The starting design is an 84-residue minibinder that the structural model cannot place reliably on its target, a bacterial cyclic nucleotide-binding domain-containing protein. Every structure and every effect on binding described here comes from computation, not experiment.

Target sequence: MLANHDTDLASRLRDIGLFGGLPDEVLRMLAGSLEVQDLEPGHVIFREGESGRDMFVLLDGEIEVLKRSKRNLEARVAVLGPNDWFGEMSILDVMPRSATVQAISPSRVLRISAHDLDTLYRRDLKAYSLLVLNIAREMSRRLRVADGLLADFVANMLDEYMRPRMPPRRA

Starting binder: GYYDQYYDEFGLRISRDEYRYRARRTRRVLEVRVNEPVDPDSEESKLALYGDLNAFALNAAINFKGGGGDENDVVFKVRFPRRR

Here is the predicted structure of the unmutated complex.
Amino acid sequence: MLANHDTDLASRLRDIGLFGGLPDEVLRMLAGSLEVQDLEPGHVIFREGESGRDMFVLLDGEIEVLKRSKRNLEARVAVLGPNDWFGEMSILDVMPRSATVQAISPSRVLRISAHDLDTLYRRDLKAYSLLVLNIAREMSRRLRVADGLLADFVANMLDEYMRPRMPPRRA
Amino acid sequence: GYYDQYYDEFGLRISRDEYRYRARRTRRVLEVRVNEPVDPDSEESKLALYGDLNAFALNAAINFKGGGGDENDVVFKVRFPRRR
Repeated sequence: MLANHDTDLASRLRDIGLFGGLPDEVLRMLAGSLEVQDLEPGHVIFREGESGRDMFVLLDGEIEVLKRSKRNLEARVAVLGPNDWFGEMSILDVMPRSATVQAISPSRVLRISAHDLDTLYRRDLKAYSLLVLNIAREMSRRLRVADGLLADFVANMLDEYMRPRMPPRRA
Repeated sequence: GYYDQYYDEFGLRISRDEYRYRARRTRRVLEVRVNEPVDPDSEESKLALYGDLNAFALNAAINFKGGGGDENDVVFKVRFPRRR
């Protein structure tokens, strides 16, 4: 199946920012070697706290990112769609999975293991470097979005929840 | 039981209808479920909740993908347990 779909999958990979700047021959190599998984709704791809040495690209479907605190708070911190990738932080460092990732709808994912990345490194260092740079660019972009607005929200929300009476609208 | 509250990026309450409208225009949506009531008279419990919500907000910002519009256009849904 995977080998029979390299050309179609390689064309699909061209549209994904993670693979931006990679030559067509590299995209074909990746399409022929990387594992594609079809996931049912509710399938847990990995759980917070697990060890893992792979990352994933969402080709189709919808994935949610979930976190739980020590105080048993639960949050859906993101919903991912086609072309999004996840799990890359466990490859970039040796830390456990930082969140639980689960399919909401029928989904297709492309799996990229640490071994797959090592193979790319050995075969085409320039392509490997571009892929790592694409990850770094997205992380830089996300850091610029992370700001004090969320901290202000948390402070305001906590103040409203903890008040002894219904909080009035403030002018 | 539980109840839901909705907030804009400044932490100001918004209606459910306004949340739904804005949530369709942005993918920067944080949904939190608070499973246990928090004692409003306990400073320790308030600080712990504040810390957890900040961690969730940071994780959300790190995971937010582009969705046209203003990059600061974030909406929140928080599900609270009813107090007894």

All mutations are in the binder. Each mutant is compared with the parent sequence, meaning the best design up to that point. When a design has no dependable pose, its contacts cannot be assigned, so explanations have to rest on general chemistry.

## Mutant 1: position 52

p.Asp52Asn removes a negative charge from helix 2 while keeping roughly the same shape. So, this mutant versus the parent sequence: it is predicted to bind more weakly. The charge may matter, although neither design sits firmly enough to identify a partner for it.

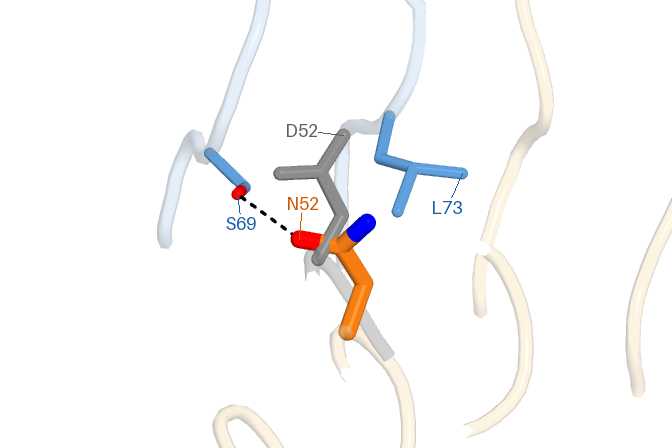
Close-up of p.Asp52Asn with the parent overlaid on the mutant's pose, showing the old side chain in gray, the new one in orange, and target Ser69 and Leu73 in blue. Each close-up shows one of several predicted models, with close polar atoms joined by dashes; the text counts only contacts that most of the models share.

## Mutant 2: positions 11 and 31

p.Gly11Ser adds a small polar side chain to a loop, and p.Glu31Lys reverses a charge on strand 2. According to the prediction, this mutant binds worse than the parent sequence. Either reduced loop freedom or the charge reversal could be responsible.

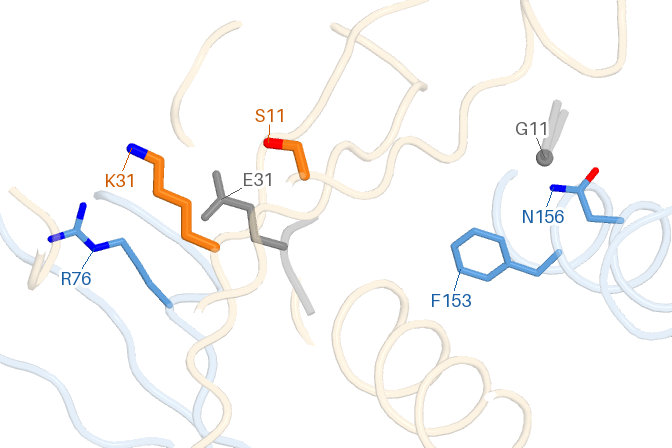
p.Glu31Lys and p.Gly11Ser, with target Arg76, Phe153 and Asn156.

## Mutant 3: positions 38, 40 and 60

p.Val38Leu and p.Pro40Ser alter a loop, while p.Ala60Glu puts a larger, charged residue in helix 2. According to the structural model, the combination decreases binding. The three effects cannot be separated.

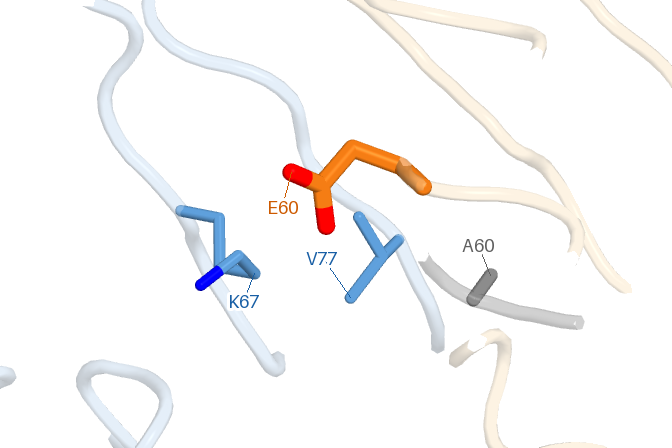
Overlay of parent and mutant at p.Ala60Glu, with target Lys67 and Val77.

## Mutant 4: position 59

p.Asn59Ile trades a polar amide in helix 2 for a branched hydrophobic side chain. Mutant versus parent sequence: predicted binding is about the same. The pose stays uncertain, and the mutation is not kept.

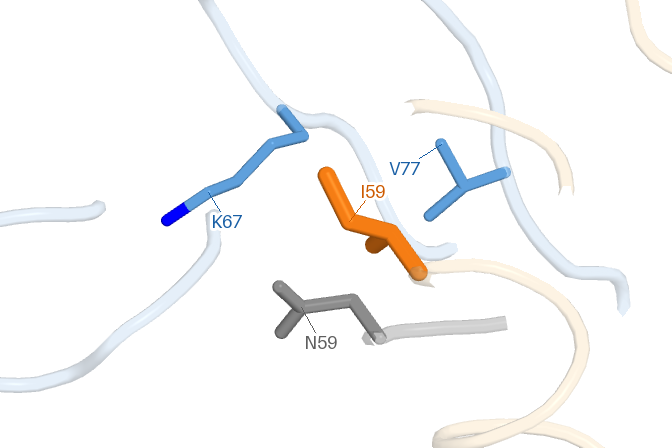
p.Asn59Ile, with target Lys67 and Val77.

## Mutant 5: position 53

p.Leu53Ala trims a helix 2 side chain to a methyl group. The prediction has this mutant binding worse than the parent sequence. Leucine may support the binder's own fold, but there are no reliable contacts to explain the result.

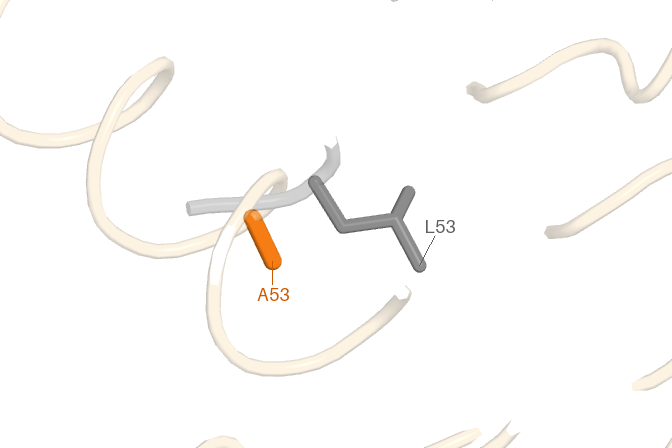
Overlay at p.Leu53Ala, with no target residue close enough to draw.

## Mutant 6: positions 11 and 33

p.Gly11Ile adds bulk to a loop, and p.Arg33Gln removes a positive charge from strand 2. In the structural model, the pair leaves binding essentially unaffected. The binder still has no settled position, and neither mutation is retained.

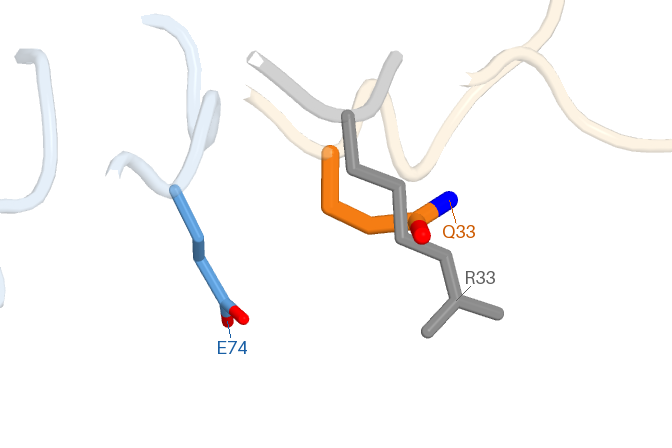
Overlay at p.Arg33Gln, with target Glu74.

## Mutant 7: positions 35, 76 and 80

p.Asn35Glu makes a loop residue acidic, and p.Phe76Glu and p.Phe80Asp do the same to two aromatics on strand 3. Set against the parent sequence, the mutant is expected to bind more weakly. Swapping two hydrophobic rings for charges could destabilize the fold, though no mutation is isolated here.

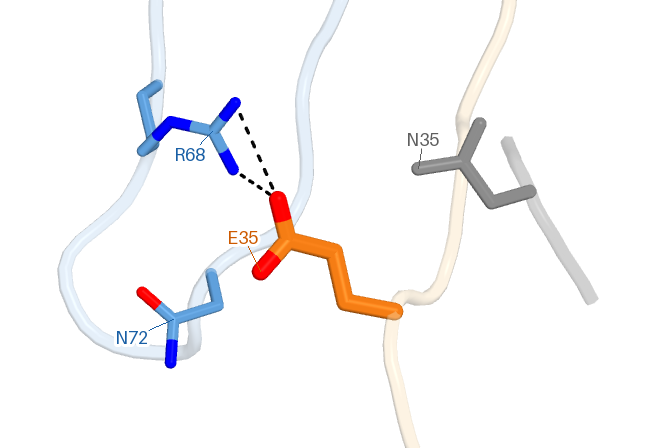
Overlay at p.Asn35Glu, with target Arg68 and Asn72.

## Mutant 8: positions 31, 48 and 63

p.Glu31Gln neutralizes a strand 2 charge, alongside p.Ala48Asp and p.Asn63Ile in helix 2. According to the prediction, this mutant binds worse than the parent sequence. It shares the loss of binder Glu31 with mutant 2, which hints at a useful charge, but both carry other mutations.

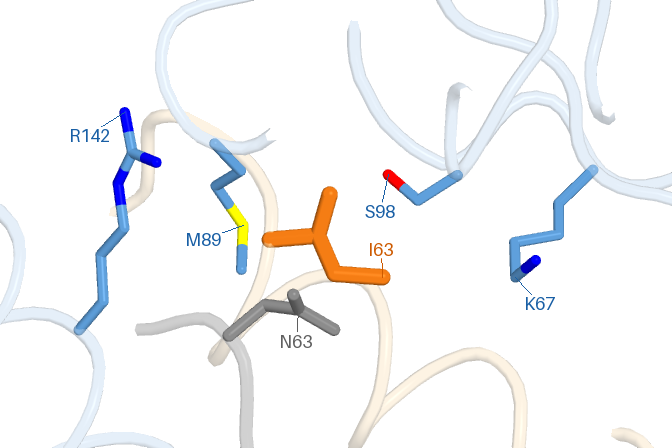
Overlay at p.Asn63Ile, with target Lys67, Met89, Ser98 and Arg142.

## Mutant 9: position 61

p.Ala61Gly removes a methyl group from helix 2. According to the structural model, this decreases binding. Glycine tends to loosen helices and offers less packing surface, and either could account for the drop.

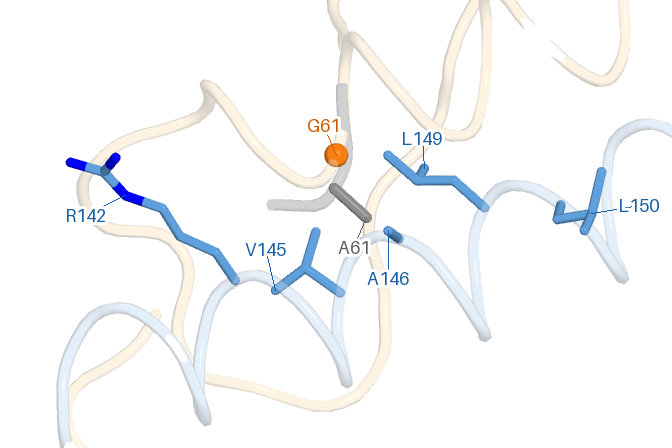
p.Ala61Gly, with target Arg142, Val145, Ala146, Leu149 and Leu150.

## Mutant 10: positions 58 and 76

p.Leu58Phe enlarges a hydrophobic residue in helix 2, and p.Phe76Asp replaces a strand 3 ring with an acid. So, mutant versus parent sequence: computed binding is weaker. As in mutant 7, a charge at binder position 76 is a suspect, but crowding at 58 is also possible.

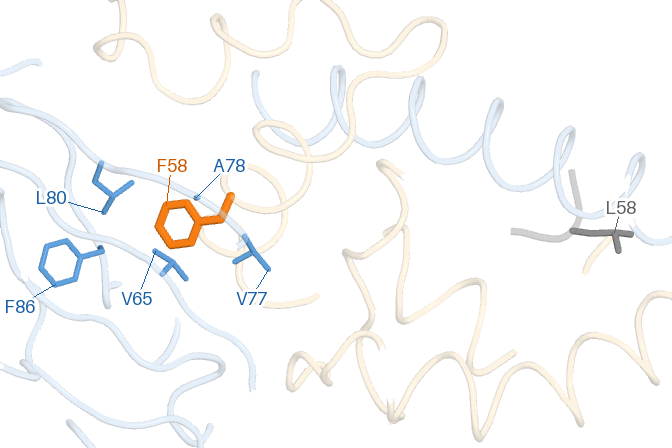
Overlay at p.Leu58Phe, with target Val65, Val77, Ala78, Leu80 and Phe86.

## Mutant 11: positions 11 and 38

p.Gly11Phe and p.Val38Trp put large aromatics at two loop positions. The prediction has this mutant binding much like the parent sequence. The extra hydrophobic surface does not settle the pose, and the starting design remains the parent.

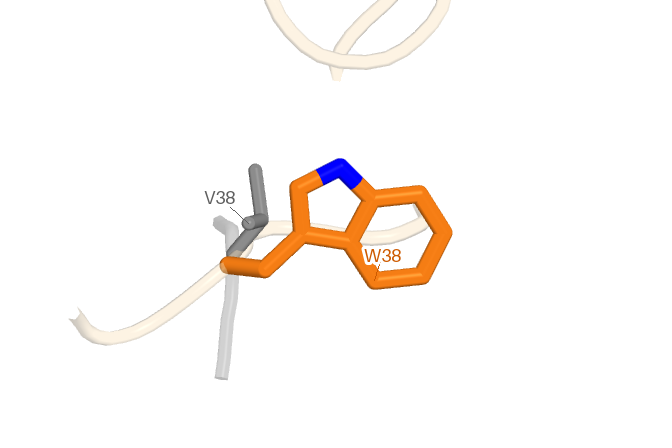
Overlay at p.Val38Trp, with no target residue near enough to show.

## Mutant 12: position 59

p.Asn59Phe replaces the helix 2 amide, which has no assignable contacts, with an aromatic ring. According to the structural model, it greatly increases binding, and this mutant becomes the parent sequence.

The binder now takes a defined pose, with Phe59 lying against target Lys67, Val77, Ser98 and Ala99. Valine, alanine and the hydrocarbon stem of lysine all make suitable neighbors for a ring. Since isoleucine here makes little difference, hydrophobicity alone seems insufficient. The reach and flat face of phenylalanine probably fill the site better.

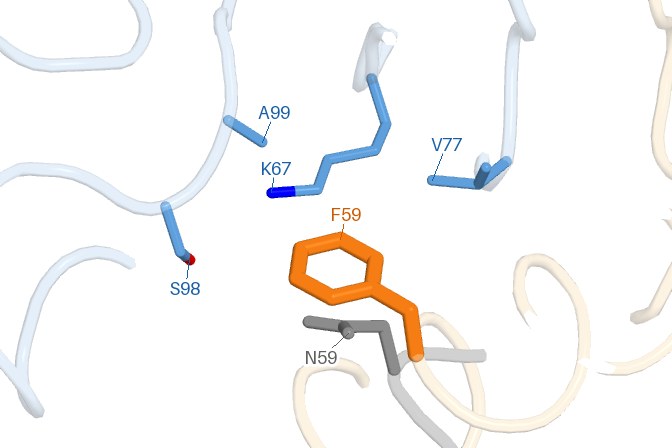
p.Asn59Phe, with target Lys67, Val77, Ser98 and Ala99.

## Mutant 13: positions 9 and 12

p.Glu9Arg and p.Leu12Arg make a loop more positive. In the parent, Glu9 has no consistent target contact and Leu12 only grazes target Glu160. Against the parent sequence, the mutant is predicted to bind tighter, so both mutations carry forward.

Arg9 rests against target Asp152 and forms a salt bridge with it, while Arg12 just brushes target Asn156 and Glu160. Elsewhere, binder Glu71 loses its contact with target Val145. A positive loop plausibly suits the acidic residues on this target helix. The salt bridge is the clearest candidate, but neither mutation is tested alone.

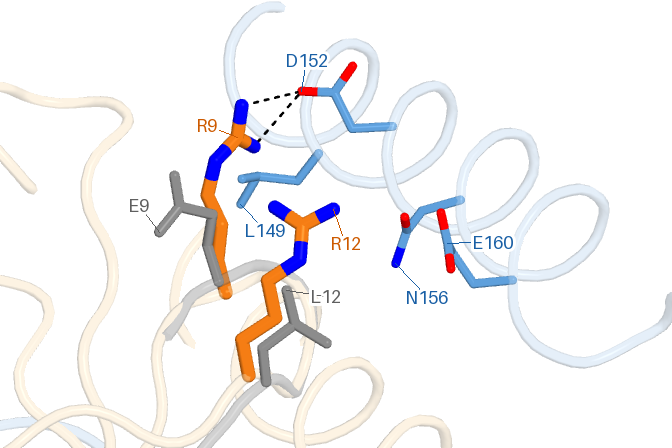
p.Leu12Arg and p.Glu9Arg, with target Leu149, Asp152, Asn156 and Glu160.

## Mutant 14: positions 30, 50 and 51

This mutant combines p.Leu30Ile on strand 2 with p.Tyr50Arg and p.Gly51Phe in helix 2. Leu30 touches target Val77, and Gly51 hardly reaches target Phe153. Tyr50 lies against target Phe153, Asn156, Met157 and Tyr161, hydrogen bonding to Asn156 and the Phe153 backbone. According to the prediction, the mutant binds better than the parent sequence, and all three mutations are kept.

Ile30 preserves the Val77 contact. Arg50 hydrogen bonds to target Asn156 and Tyr161, touches Met157 and forms a salt bridge with Glu160, while binder Phe51 covers target Phe153 and Met157. Binder Phe10 gains packing against target Asp152 and Phe153 but loses its backbone hydrogen bond to Asn156, and binder Val32 loses contact with target Ala75.

The likely benefit is a division of labor, with arginine serving the polar groups and phenylalanine the hydrophobic ones, though the individual contributions are unknown.

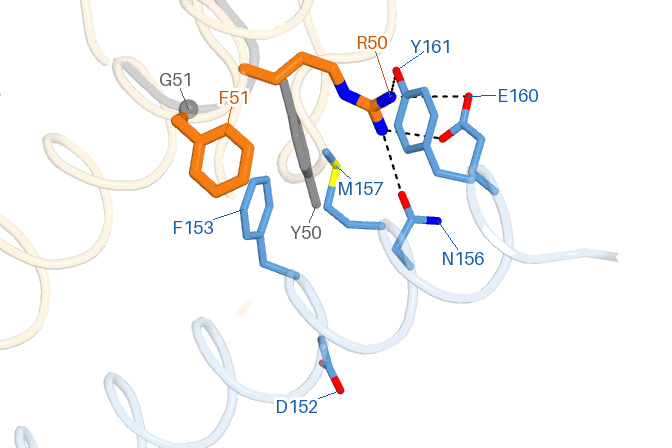
p.Tyr50Arg and p.Gly51Phe, with target residues including Phe153, Asn156, Met157, Glu160 and Tyr161.

## Mutant 15: positions 54 and 63

p.Asn54Val and p.Asn63Trp replace two helix 2 amides. Asn54 contacts target Phe153, while Asn63 sits against target Met89 and makes a backbone hydrogen bond to target Arg142. In the structural model, the pair sharply decreases binding and is dropped.

Val54 still touches Phe153. Trp63 contacts target Ser98 in place of both former partners, and binder Leu58 loses target Leu149. The bulky indole may displace the helix, although valine, a poor helix former, could contribute.

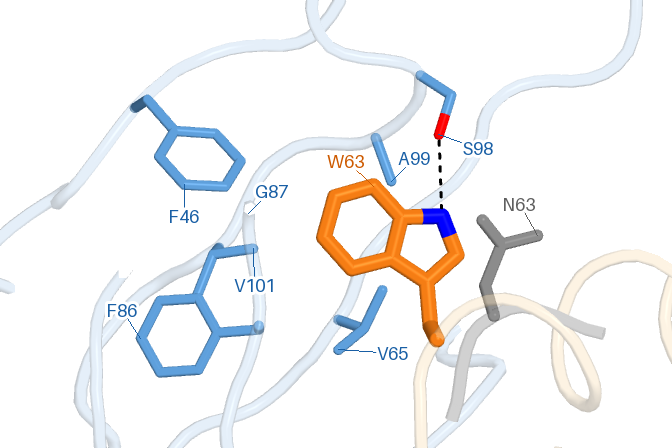
p.Asn63Trp, with target residues including Val65, Phe86, Ser98 and Ala99.

## Mutant 16: positions 51, 54 and 72

p.Phe51Leu and p.Asn54Leu in helix 2 come with p.Asn72Asp in a loop. Phe51 contacts target Phe153 and Met157, Asn54 contacts target Phe153, and binder Asn72 skims target Val145 and Leu149. So, mutant versus parent sequence: they are predicted to bind about equally, and the parent stays.

Leu51 only grazes Phe153, Leu54 reaches both target Leu150 and Phe153, and Asp72 lightly touches Leu149. Three binder-to-target contacts also disappear: Phe10 with Phe153, Leu58 with Leu149, and the Arg50 hydrogen bond to Asn156. Added packing at position 54 may offset these losses.

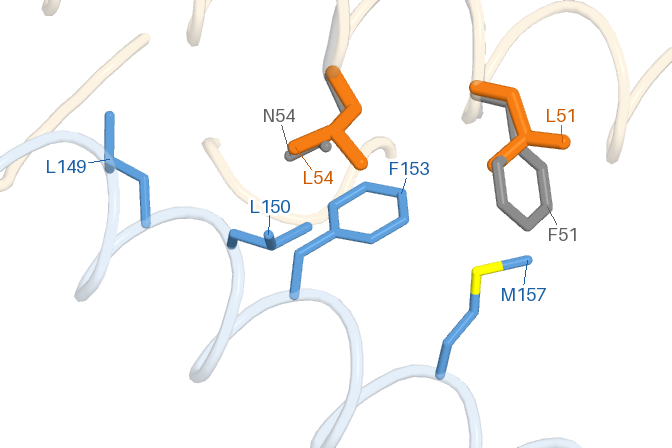
p.Asn54Leu and p.Phe51Leu, with target Leu149, Leu150, Phe153 and Met157.

## Mutant 17: position 56

p.Phe56Met replaces a helix 2 ring that spans target Lys67, Ser69, Leu73, Ala75 and Val77. According to the prediction, the mutant binds worse than the parent sequence. Met56 retains only Leu73 and Ala75, suggesting that a slim, flexible chain cannot cover this broad patch as a ring does.

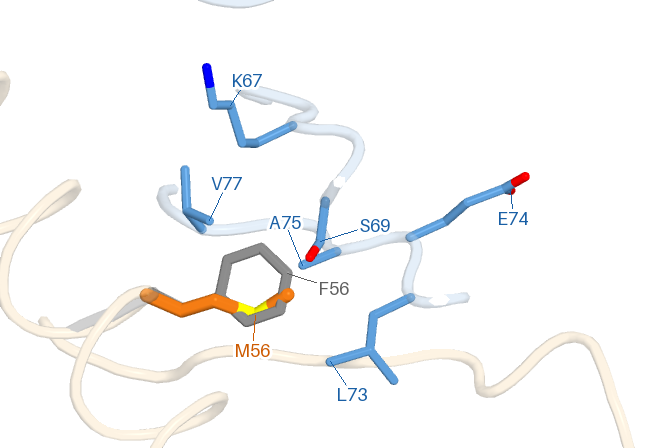
p.Phe56Met, with target Lys67, Ser69, Leu73, Glu74, Ala75 and Val77.

## Mutant 18: positions 10, 35 and 56

The loop mutations p.Phe10Asn and p.Asn35Asp accompany p.Phe56Asp. Phe10 rests on target Asp152, Phe153 and Asn156, Asn35 hydrogen bonds to the backbone of target Asn72, and Phe56 covers the patch just described. According to the structural model, the combination greatly decreases binding.

Asn10 hydrogen bonds to target Asn156, while binder Arg50 loses its own bond to that residue. Asp35 touches target Asn72 and forms a salt bridge with target Arg68, and Asp56 keeps only target Val77. The new polar contacts apparently cannot replace two aromatic surfaces, and a charge on the hydrophobic patch probably adds a desolvation cost.

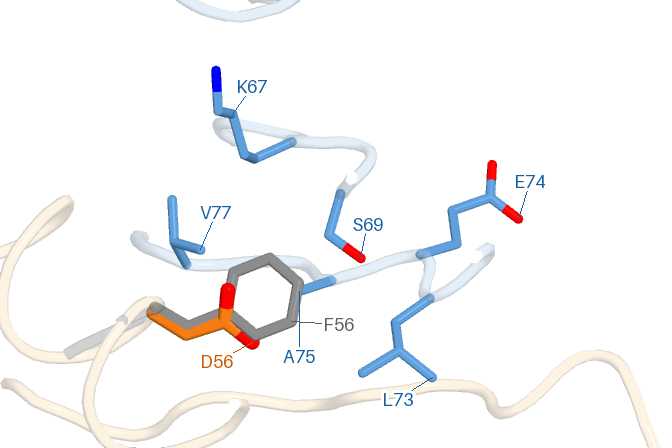
p.Phe56Asp, with target Lys67, Ser69, Leu73, Glu74, Ala75 and Val77.

## What the predictions favor

The best design overall is mutant 14, predicted to bind far better than the start and with a confidently modelled interface. It carries p.Glu9Arg, p.Leu12Arg, p.Leu30Ile, p.Tyr50Arg, p.Gly51Phe and p.Asn59Phe.

Final binder: GYYDQYYDRFGRRISRDEYRYRARRTRRVIEVRVNEPVDPDSEESKLALRFDLNAFALFAAINFKGGGGDENDVVFKVRFPRRR

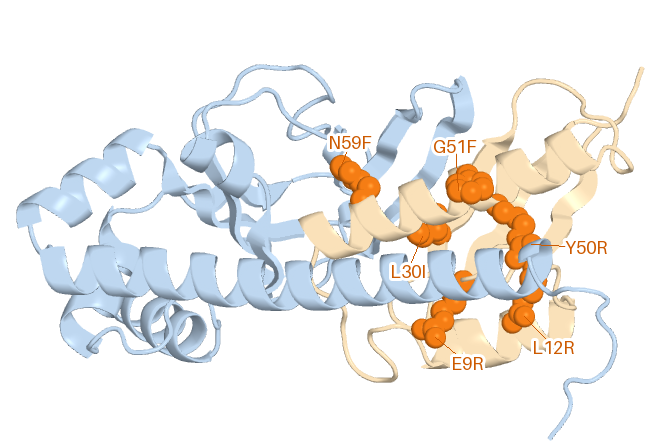
The final complex, with the target in pale blue, the binder in pale orange and side chains that differ from the start as orange spheres.

The predictions most clearly favor phenylalanine at binder positions 56 and 59, covering the target strands around Lys67 and Val77. Single mutations support both choices. Along the target helix, grouped mutations favor arginines at binder positions 9 and 50, facing Asp152 and Glu160, while rings at 10 and 51 cover target Phe153.

In the final model, binder Glu31 and Arg33 pair with target Arg76 and Glu74 through backbone hydrogen bonds and salt bridges. Binder Asp52 pairs with target Arg71, and binder Leu58, Ala61 and Ile62 gather around target Ala146. These contacts may explain the preference for an acid at 52 and for alanine over glycine at 61.

The predictions argue against giving up the ring at 56 or trimming Leu53 to alanine. More tentatively, because the evidence comes from combined mutations, they disfavor bulky hydrophobic residues in place of binder Asn63 and acids in place of the strand 3 phenylalanines.